Student: The target is a thioesterase domain-containing protein from unclassified Chloroflexota.

Target sequence: MDTQAITTAVARFMSERDLFARHLGIELLELRPGYSRVGLRLAPYMVNGLGMPHGAVIFALADFAFAAAGNSHGKAAVALSMDIHFLHSPAPNTRLEGEAVEVRCGRRTALYRMTVTDAENNPVAELHGMAYRKDTHFLADSE

Starting binder: GTEGMSPEEAEAYHEEMDKIIDYLLEQAPGANPDSEPAKQGISQVDYMPAMADILDEVDTLEEAKAALDAWLEAQQ

This is the structural model for those sequences.
């Protein structure tokens, strides 16, 4: 299966199977080997007790980018470790974009850097994630 | 990977990798303040690349333990 066929299949699988991301309205905007870009429009309910955009939603957006980039080579990837630093609180109801970039790819592991930005390109959060790539092919046509 | 392995060989491979991963996560300073890396003041940020390096180079739990020990000695 060529690279574009793999990334198309991964994008479809994640859109169909990540029910949490779908429920939040997270969109996969771009997927290439080792790279993803995702989007989310903050909804009014996505606030913490102080009425600020919820850190968990920001994390969920970045996590979806991480998972997509981690799976982009065709083998299922699982998160071993993630960290997040919140840099700027975005305006309510703004659009956020997330990006995951593969920083290092080893024999079995890969390290990703994720960034979340708002509609004005302010840095909202920065993350790193380490993934272990399972030796299990991502696709099954008949599930 | 497991390409060219029998089903029994692939299962043993995955079981061993799971043991290695569990060991290295248990040693993480962020997860275990009593671990040797934590006692030496190793940060989670510095541990993470070392864990990835070890996962990429070893094939047994015994090798993983030895690799972590060697890495810790080098950090002094």
């Amino acid at each position: 299966m060529d690279t574009q066929a793999i990334t198309t299949a991964v994008a479809r699988f994640m859109s169909e199977r990540d029910l949490f991301a779908r429920h939040l309205g997270i969109e996969l905007l771009e997927l290439r080997p080792g790279y993803s870009r995702v989007g989310l429009r903050l909804a009014p309910y996505m606030v913490n007790g102080l009425g600020m955009p919820h850190g968990a939603v920001i994390f969920a957006l970045a996590d979806f980018a991480f998972a997509a980039a981690g799976n982009s080579h065709g083998k299922a990837a699982v998160a071993l470790s993630m960290d997040i630093h919140f840099l700027h609180s975005p305006a309510p109801n703004t659009r956020l974009e997330g990006e995951a970039v593969e920083v290092r790819c080893g024999r079995r592991t890969a390290l990703y850097r994720m960034t979340v930005t708002d509609a004005e390109n302010n840095p909202v959060a920065e993350l790193h994630g380490m993934a272990y790539r399972k030796d299990t092919h991502f696709l099954a046509d008949s599930e | 990977g497991t390409e060219g392995m029998s089903p029994e060989e692939a299962e043993a491979y995955h079981e061993e990798m799971d043991k290695i991963i569990d060991y290295l996560l248990e040693q993480a300073p962020g997860a275990n303040p009593d671990s040797e890396p934590a006692k030496q003041g190793i940060s989670q940020v510095d541990y993470m690349p070392a864990m990835a390096d070890i996962l990429d180079e070893v094939d047994t739990l015994e090798e993983a333990k030895a690799a972590l020990d060697a890495w810790l000695e080098a950090q002094q």

Tutor: All structures and outcomes here are model predictions, so experiments might show something different.

Student: The first trial is I21F+D56E. The binder's Ile21 rests against target Tyr132, and its Asp56 touches target Gly106 and hydrogen-bonds to Arg107, Arg108 and Thr109. What's the predicted binding outcome?

Tutor: A large reduction, with no reliable bound arrangement. A longer glutamate may overshoot aspartate's hydrogen bonds, or phenylalanine may crowd its site; the pair leaves this open.

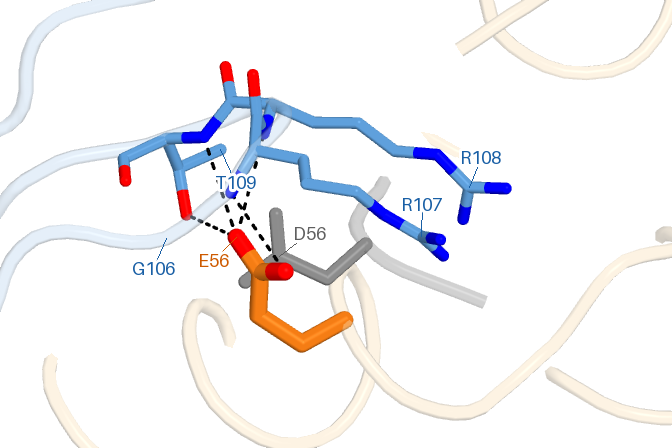
D56E beside target Gly106, Arg107, Arg108 and Thr109, with the old side chain gray, the new one orange and target residues blue. Only one of the repeated predictions is pictured each time, with dashes for its possible hydrogen bonds; a bond that most other predictions lack is treated as absent in the text.

Student: Binder Glu3 only grazes target Asp135. Is E3A predicted to be neutral for binding?

Tutor: Yes, neutral, so the starting design stays. Alanine makes no lasting contact, and there was probably little to lose.

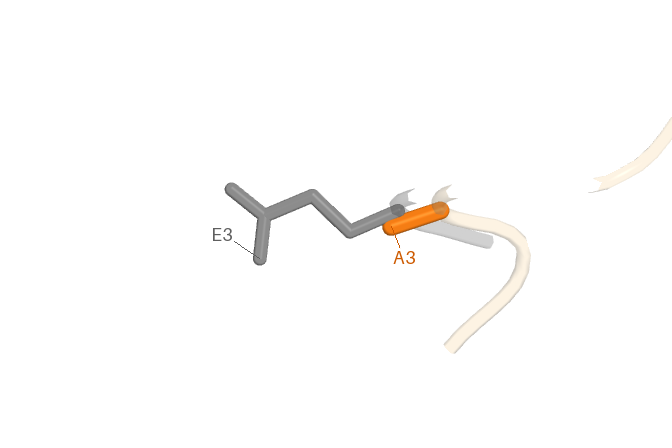
E3A, with no target residue close enough to draw.

Student: Binder Val58 hydrogen-bonds through its backbone to target Arg108. Would V58W be expected to bind less well than the best design so far?

Tutor: No, better, and it is carried forward. Trp58 keeps that bond, while binder Ala52 gains contact with target Thr109 and Leu111. Tryptophan adds no contact itself, so any benefit is presumably indirect.

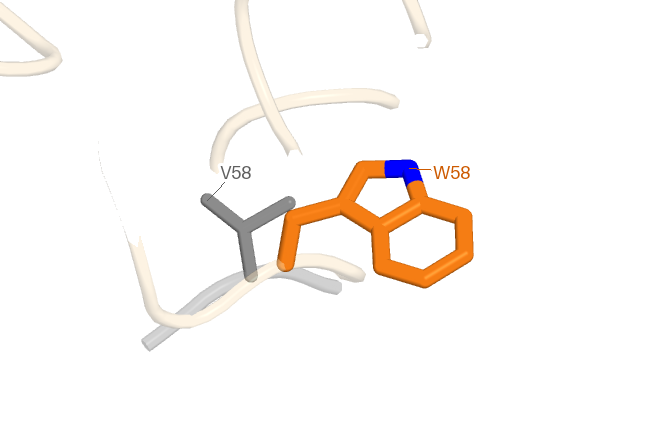
V58W, with no target residue close enough to draw.

Student: Binder His14 hydrogen-bonds to target Asp135, and binder Met48 lies against target Ser81, Leu111, Gly129 and Met130. Is H14D+M48D expected to increase affinity?

Tutor: No, a large decrease is expected, and the binder finds no dependable placement. Asp14 might repel target Asp135, while Asp48 would put a charge on a largely nonpolar patch. Either could be responsible.

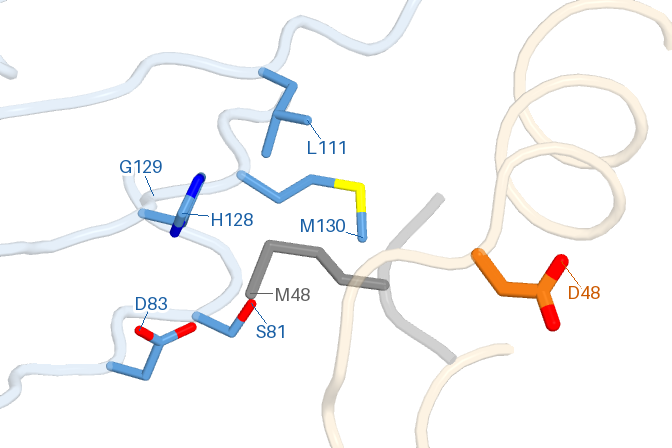
M48D amid target Ser81, Asp83, Leu111, His128, Gly129 and Met130.

Student: Binder Ala52 touches target Thr109 and Leu111, and binder Glu57 skims target Arg107. Does A52S+E57W make a better binder in the predictions?

Tutor: No, a far worse one. Ser52 hydrogen-bonds to target Arg104 and Thr109 and touches Met130, while Trp57 only brushes the target's arginines. Losing a negative charge near them could hurt, but the contacts don't explain so large a drop.

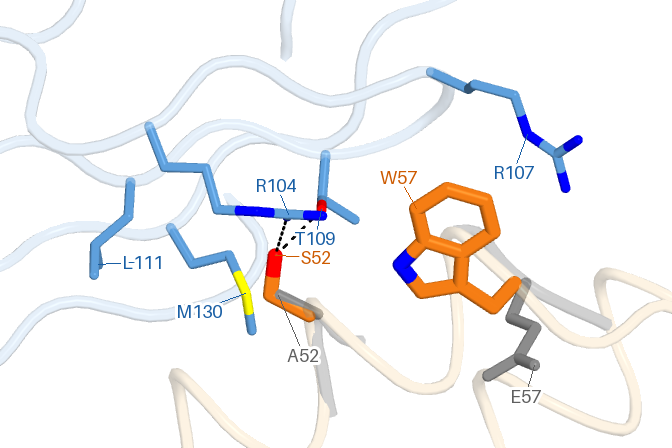
A52S+E57W with target Arg104, Arg107, Thr109, Leu111 and Met130.

Student: Binder Ile21 sits against target Tyr132. Is I21M predicted to bind more tightly than the best design so far?

Tutor: No, less tightly. Met21 reaches target Leu80 as well as Tyr132, but other contacts shift: binder Tyr13 stops leaning on target Arg108, and binder Gln44 loses its bond to target Ser81. Isoleucine's branched shape may seat the helices better.

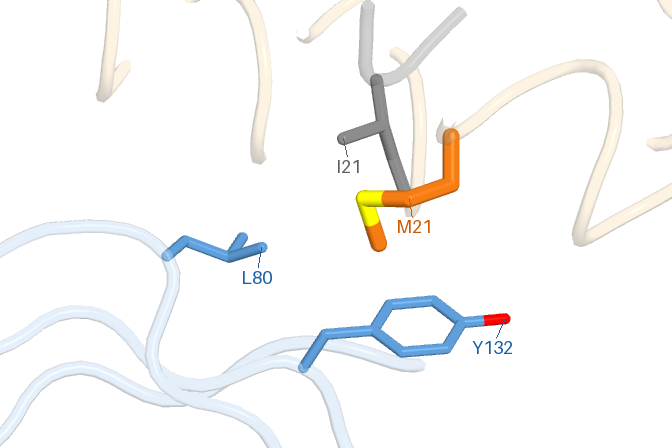
I21M near target Leu80 and Tyr132.

Student: What's the modelled outcome of I21M+L55K? Besides Ile21's contact with target Tyr132, this involves binder Leu55, which touches target Thr109 and bonds through its backbone to Arg108.

Tutor: A large reduction, with no convincing complex. I21M alone costs less, so lysine probably adds harm by bringing positive charge near the target's arginines.

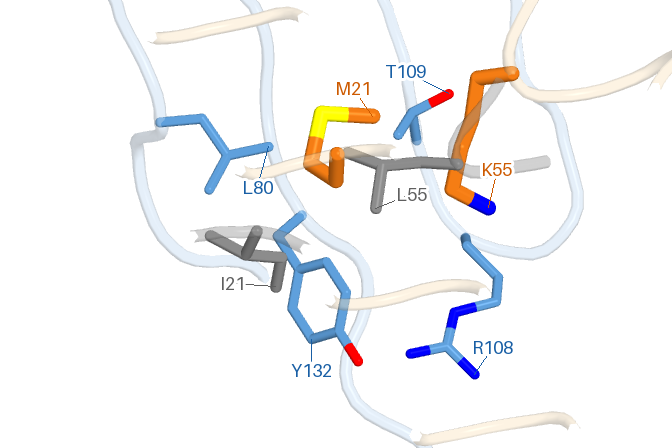
I21M+L55K with target Leu80, Arg108, Thr109 and Tyr132.

Student: Binder Asp53 forms a salt bridge with target Arg104, and binder Ile21 still meets target Tyr132. Is I21L+D53Y computed to be neutral?

Tutor: No, it's strongly detrimental. Leu21 trades target Tyr132 for Leu80, and Tyr53 hardly reaches Arg104. The same binder Tyr13 and Gln44 contacts vanish as with I21M, which hints at position 21 without isolating it.

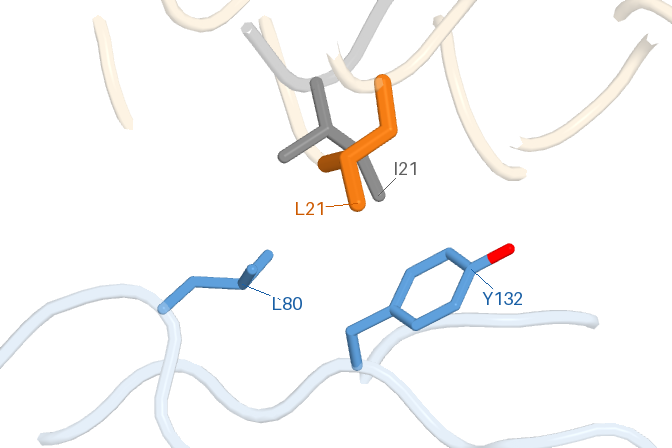
I21L near target Leu80 and Tyr132.

Student: Binder Gln44 hydrogen-bonds to target Ser81, and binder Asp59 forms salt bridges with target Arg107 and Arg108. Would Q44L+D59A be predicted to bind less well?

Tutor: Yes, far less well, with no trustworthy bound position. Neither new side chain can make those polar interactions, though which loss matters more is unclear.

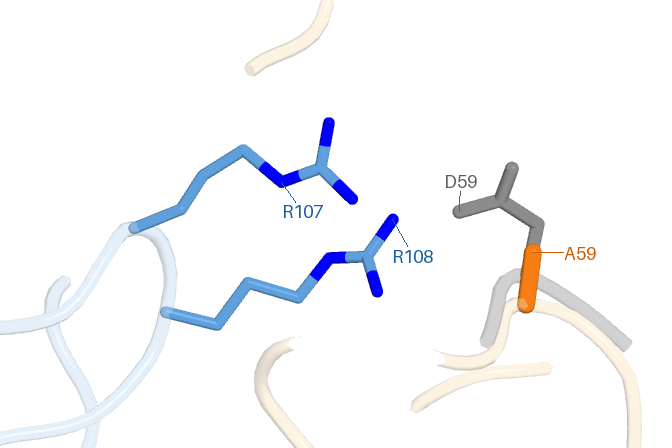
D59A beside target Arg107 and Arg108.

Student: Binder Ala52 contacts target Thr109 and Leu111, while binder Leu55 contacts target Thr109 and Arg108. Is A52S+L55M expected to increase affinity?

Tutor: Yes, an increase is expected, and both are kept. Ser52 hydrogen-bonds to target Thr109 and still touches Leu111. Met55 retains leucine's contacts and extends to target Leu80 and Tyr132. A small hydroxyl and a longer nonpolar chain plausibly fit well, although neither gets sole credit. Serine's presence here makes E57W the likelier culprit in the earlier pair.

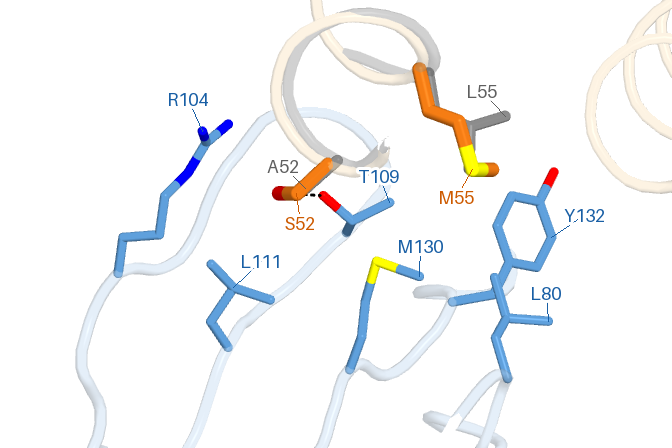
A52S+L55M with target Leu80, Arg104, Thr109, Leu111, Met130 and Tyr132.

Student: Binder Val45 nestles against target Asp83 and His128. Does V45N improve the modelled binder?

Tutor: No, it makes it worse. Asn45 scarcely meets either residue, binder Met48 loses target Ser81, and binder Ser52 loses its backbone bond to target Thr109. Valine's compact, nonpolar shape may steady this helix against the target.

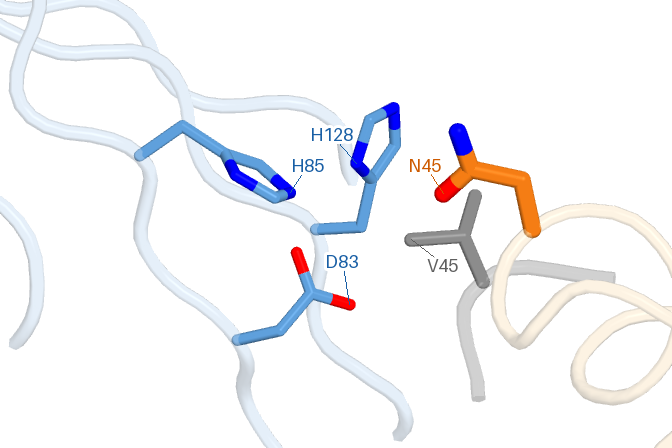
V45N near target Asp83, His85 and His128.

Student: Binder Met17 lies along target Arg108, and binder Ser52 bonds to target Thr109 and touches Leu111. Is M17E+S52T predicted to bind more tightly?

Tutor: No, much less tightly, and no clear complex emerges. Threonine's extra methyl may crowd a tight site, or glutamate may poorly replace methionine against the arginine's hydrocarbon stem.

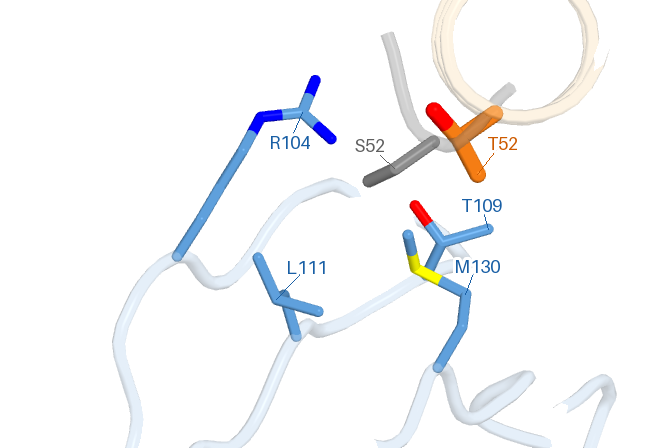
S52T with target Arg104, Thr109, Leu111 and Met130.

Student: Binder Tyr13 both leans on and hydrogen-bonds to target Arg108, while binder Glu57 grazes target Arg107. What's the predicted outcome of Y13L+E57D?

Tutor: A reduction. Leu13 only skims Arg108, and Asp57 has no stable contact. Losing tyrosine's ring and hydroxyl seems the likelier cause, though both substitutions could contribute.

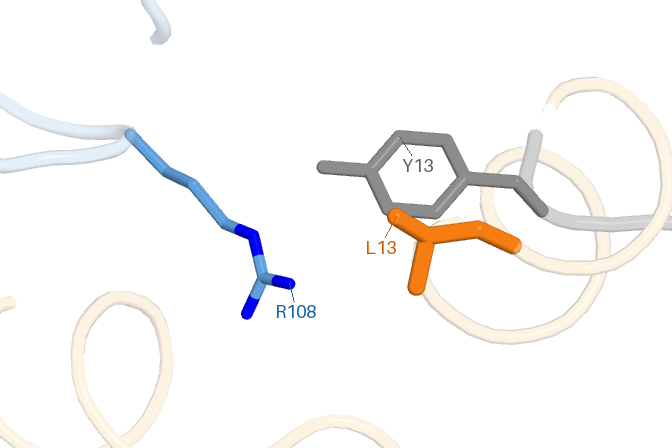
Y13L beside target Arg108.

Student: Binder Met48 covers target Ser81, His128, Gly129 and Met130. Is M48Q neutral in the predictions?

Tutor: No, it's severely detrimental. Gln48 hydrogen-bonds to Ser81 and keeps Met130 but loses the other two, and binder Pro49 leaves target Leu111. One hydrogen bond apparently cannot replace broad nonpolar coverage, which also fits the result with aspartate here.

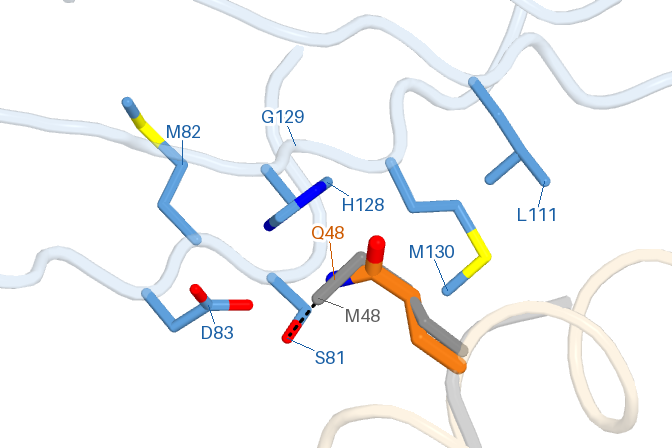
M48Q amid target Ser81, Met82, Asp83, Leu111, His128, Gly129 and Met130.

Student: Binder Thr2 hydrogen-bonds to target Asp135, binder Val45 meets target Asp83 and His128, and binder Met55 spans target Leu80, Thr109 and Tyr132. Would T2I+V45P+M55L be expected to bind less well?

Tutor: Yes, less well. Ile2 touches Asp135 without the bond, Pro45 merely brushes Asp83, and Leu55 loses Leu80 and Tyr132. Proline may also disturb the helix, so all three are suspects.

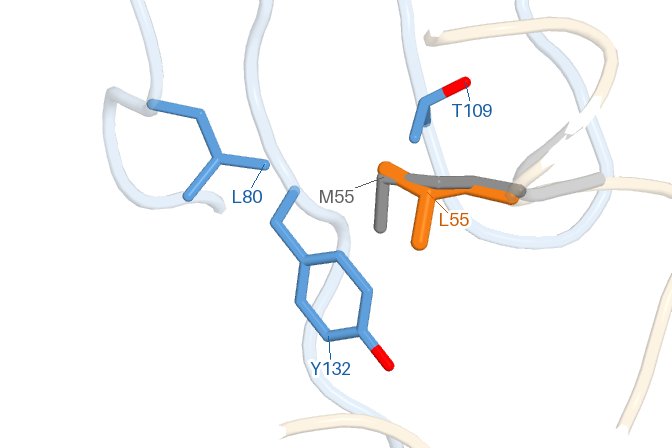
M55L near target Leu80, Thr109 and Tyr132.

Student: Binder Leu25 grazes target Leu80, binder Pro49 touches target Leu111, and binder Asp53 pairs with target Arg104. Is L25M+P49E+D53W expected to increase affinity?

Tutor: Yes, an increase is expected, and all three are kept. Met25 stays marginal, Glu49 holds Leu111, and Trp53 lies against Arg104. Binder Ser52 gains a bond to target Arg104, and binder Met48 reaches target Asp83. An aromatic ring can suit arginine, and removing proline may relax the helix, but neither effect is isolated. The Asp53 salt bridge appears replaceable.

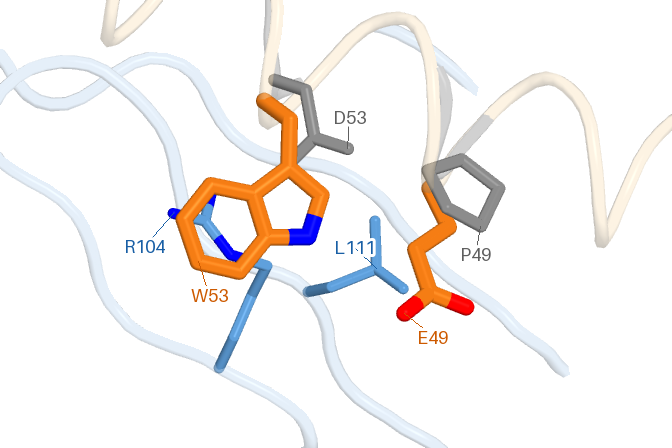
P49E+D53W with target Arg104 and Leu111.

Student: Which design is best overall, and what does this target want?

Tutor: The best carries L25M+P49E+A52S+D53W+L55M+V58W. It is predicted to bind far better than the start, with a confidently modelled interface.

Final binder: GTEGMSPEEAEAYHEEMDKIIDYLMEQAPGANPDSEPAKQGISQVDYMEAMSWIMDEWDTLEEAKAALDAWLEAQQ

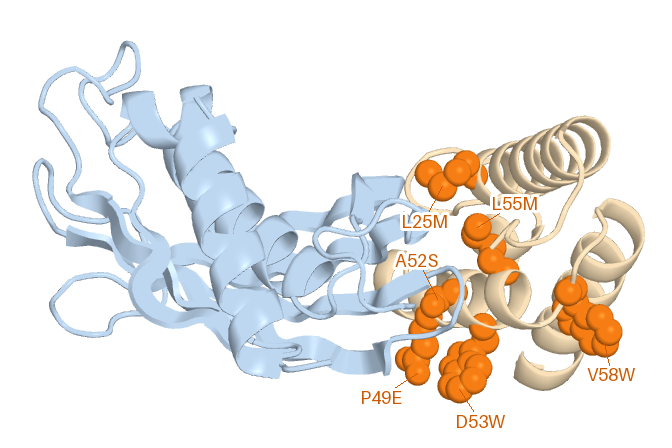
The final complex, with the target pale blue, the binder pale orange and side chains that differ from the start as orange spheres.

The predictions favor nonpolar coverage of the target's strands by the binder's third helix: Met48 across target Met130 and its neighbors, compact Val45 at target His128, and Met55 reaching target Leu80 and Tyr132. Ile21, on the binder's first helix, also meets that tyrosine.

Around the target's arginine-rich loop, they favor the binder's small Ser52 and short, acidic Asp56 bonding to target Thr109, Asp59 pairing with target Arg107 and Arg108, and Tyr13 and Met17 against Arg108. Binder Gln44 bonds to target Ser81, and binder Trp53 lies on target Arg104. These preferences rest on contacts and combined substitutions, whereas binder Trp58 helps on its own.

The predictions argue most clearly against polar replacements at binder positions 45 and 48 and methionine at 21, and more tentatively against other changes at 21, lysine at 55 and tryptophan at 57.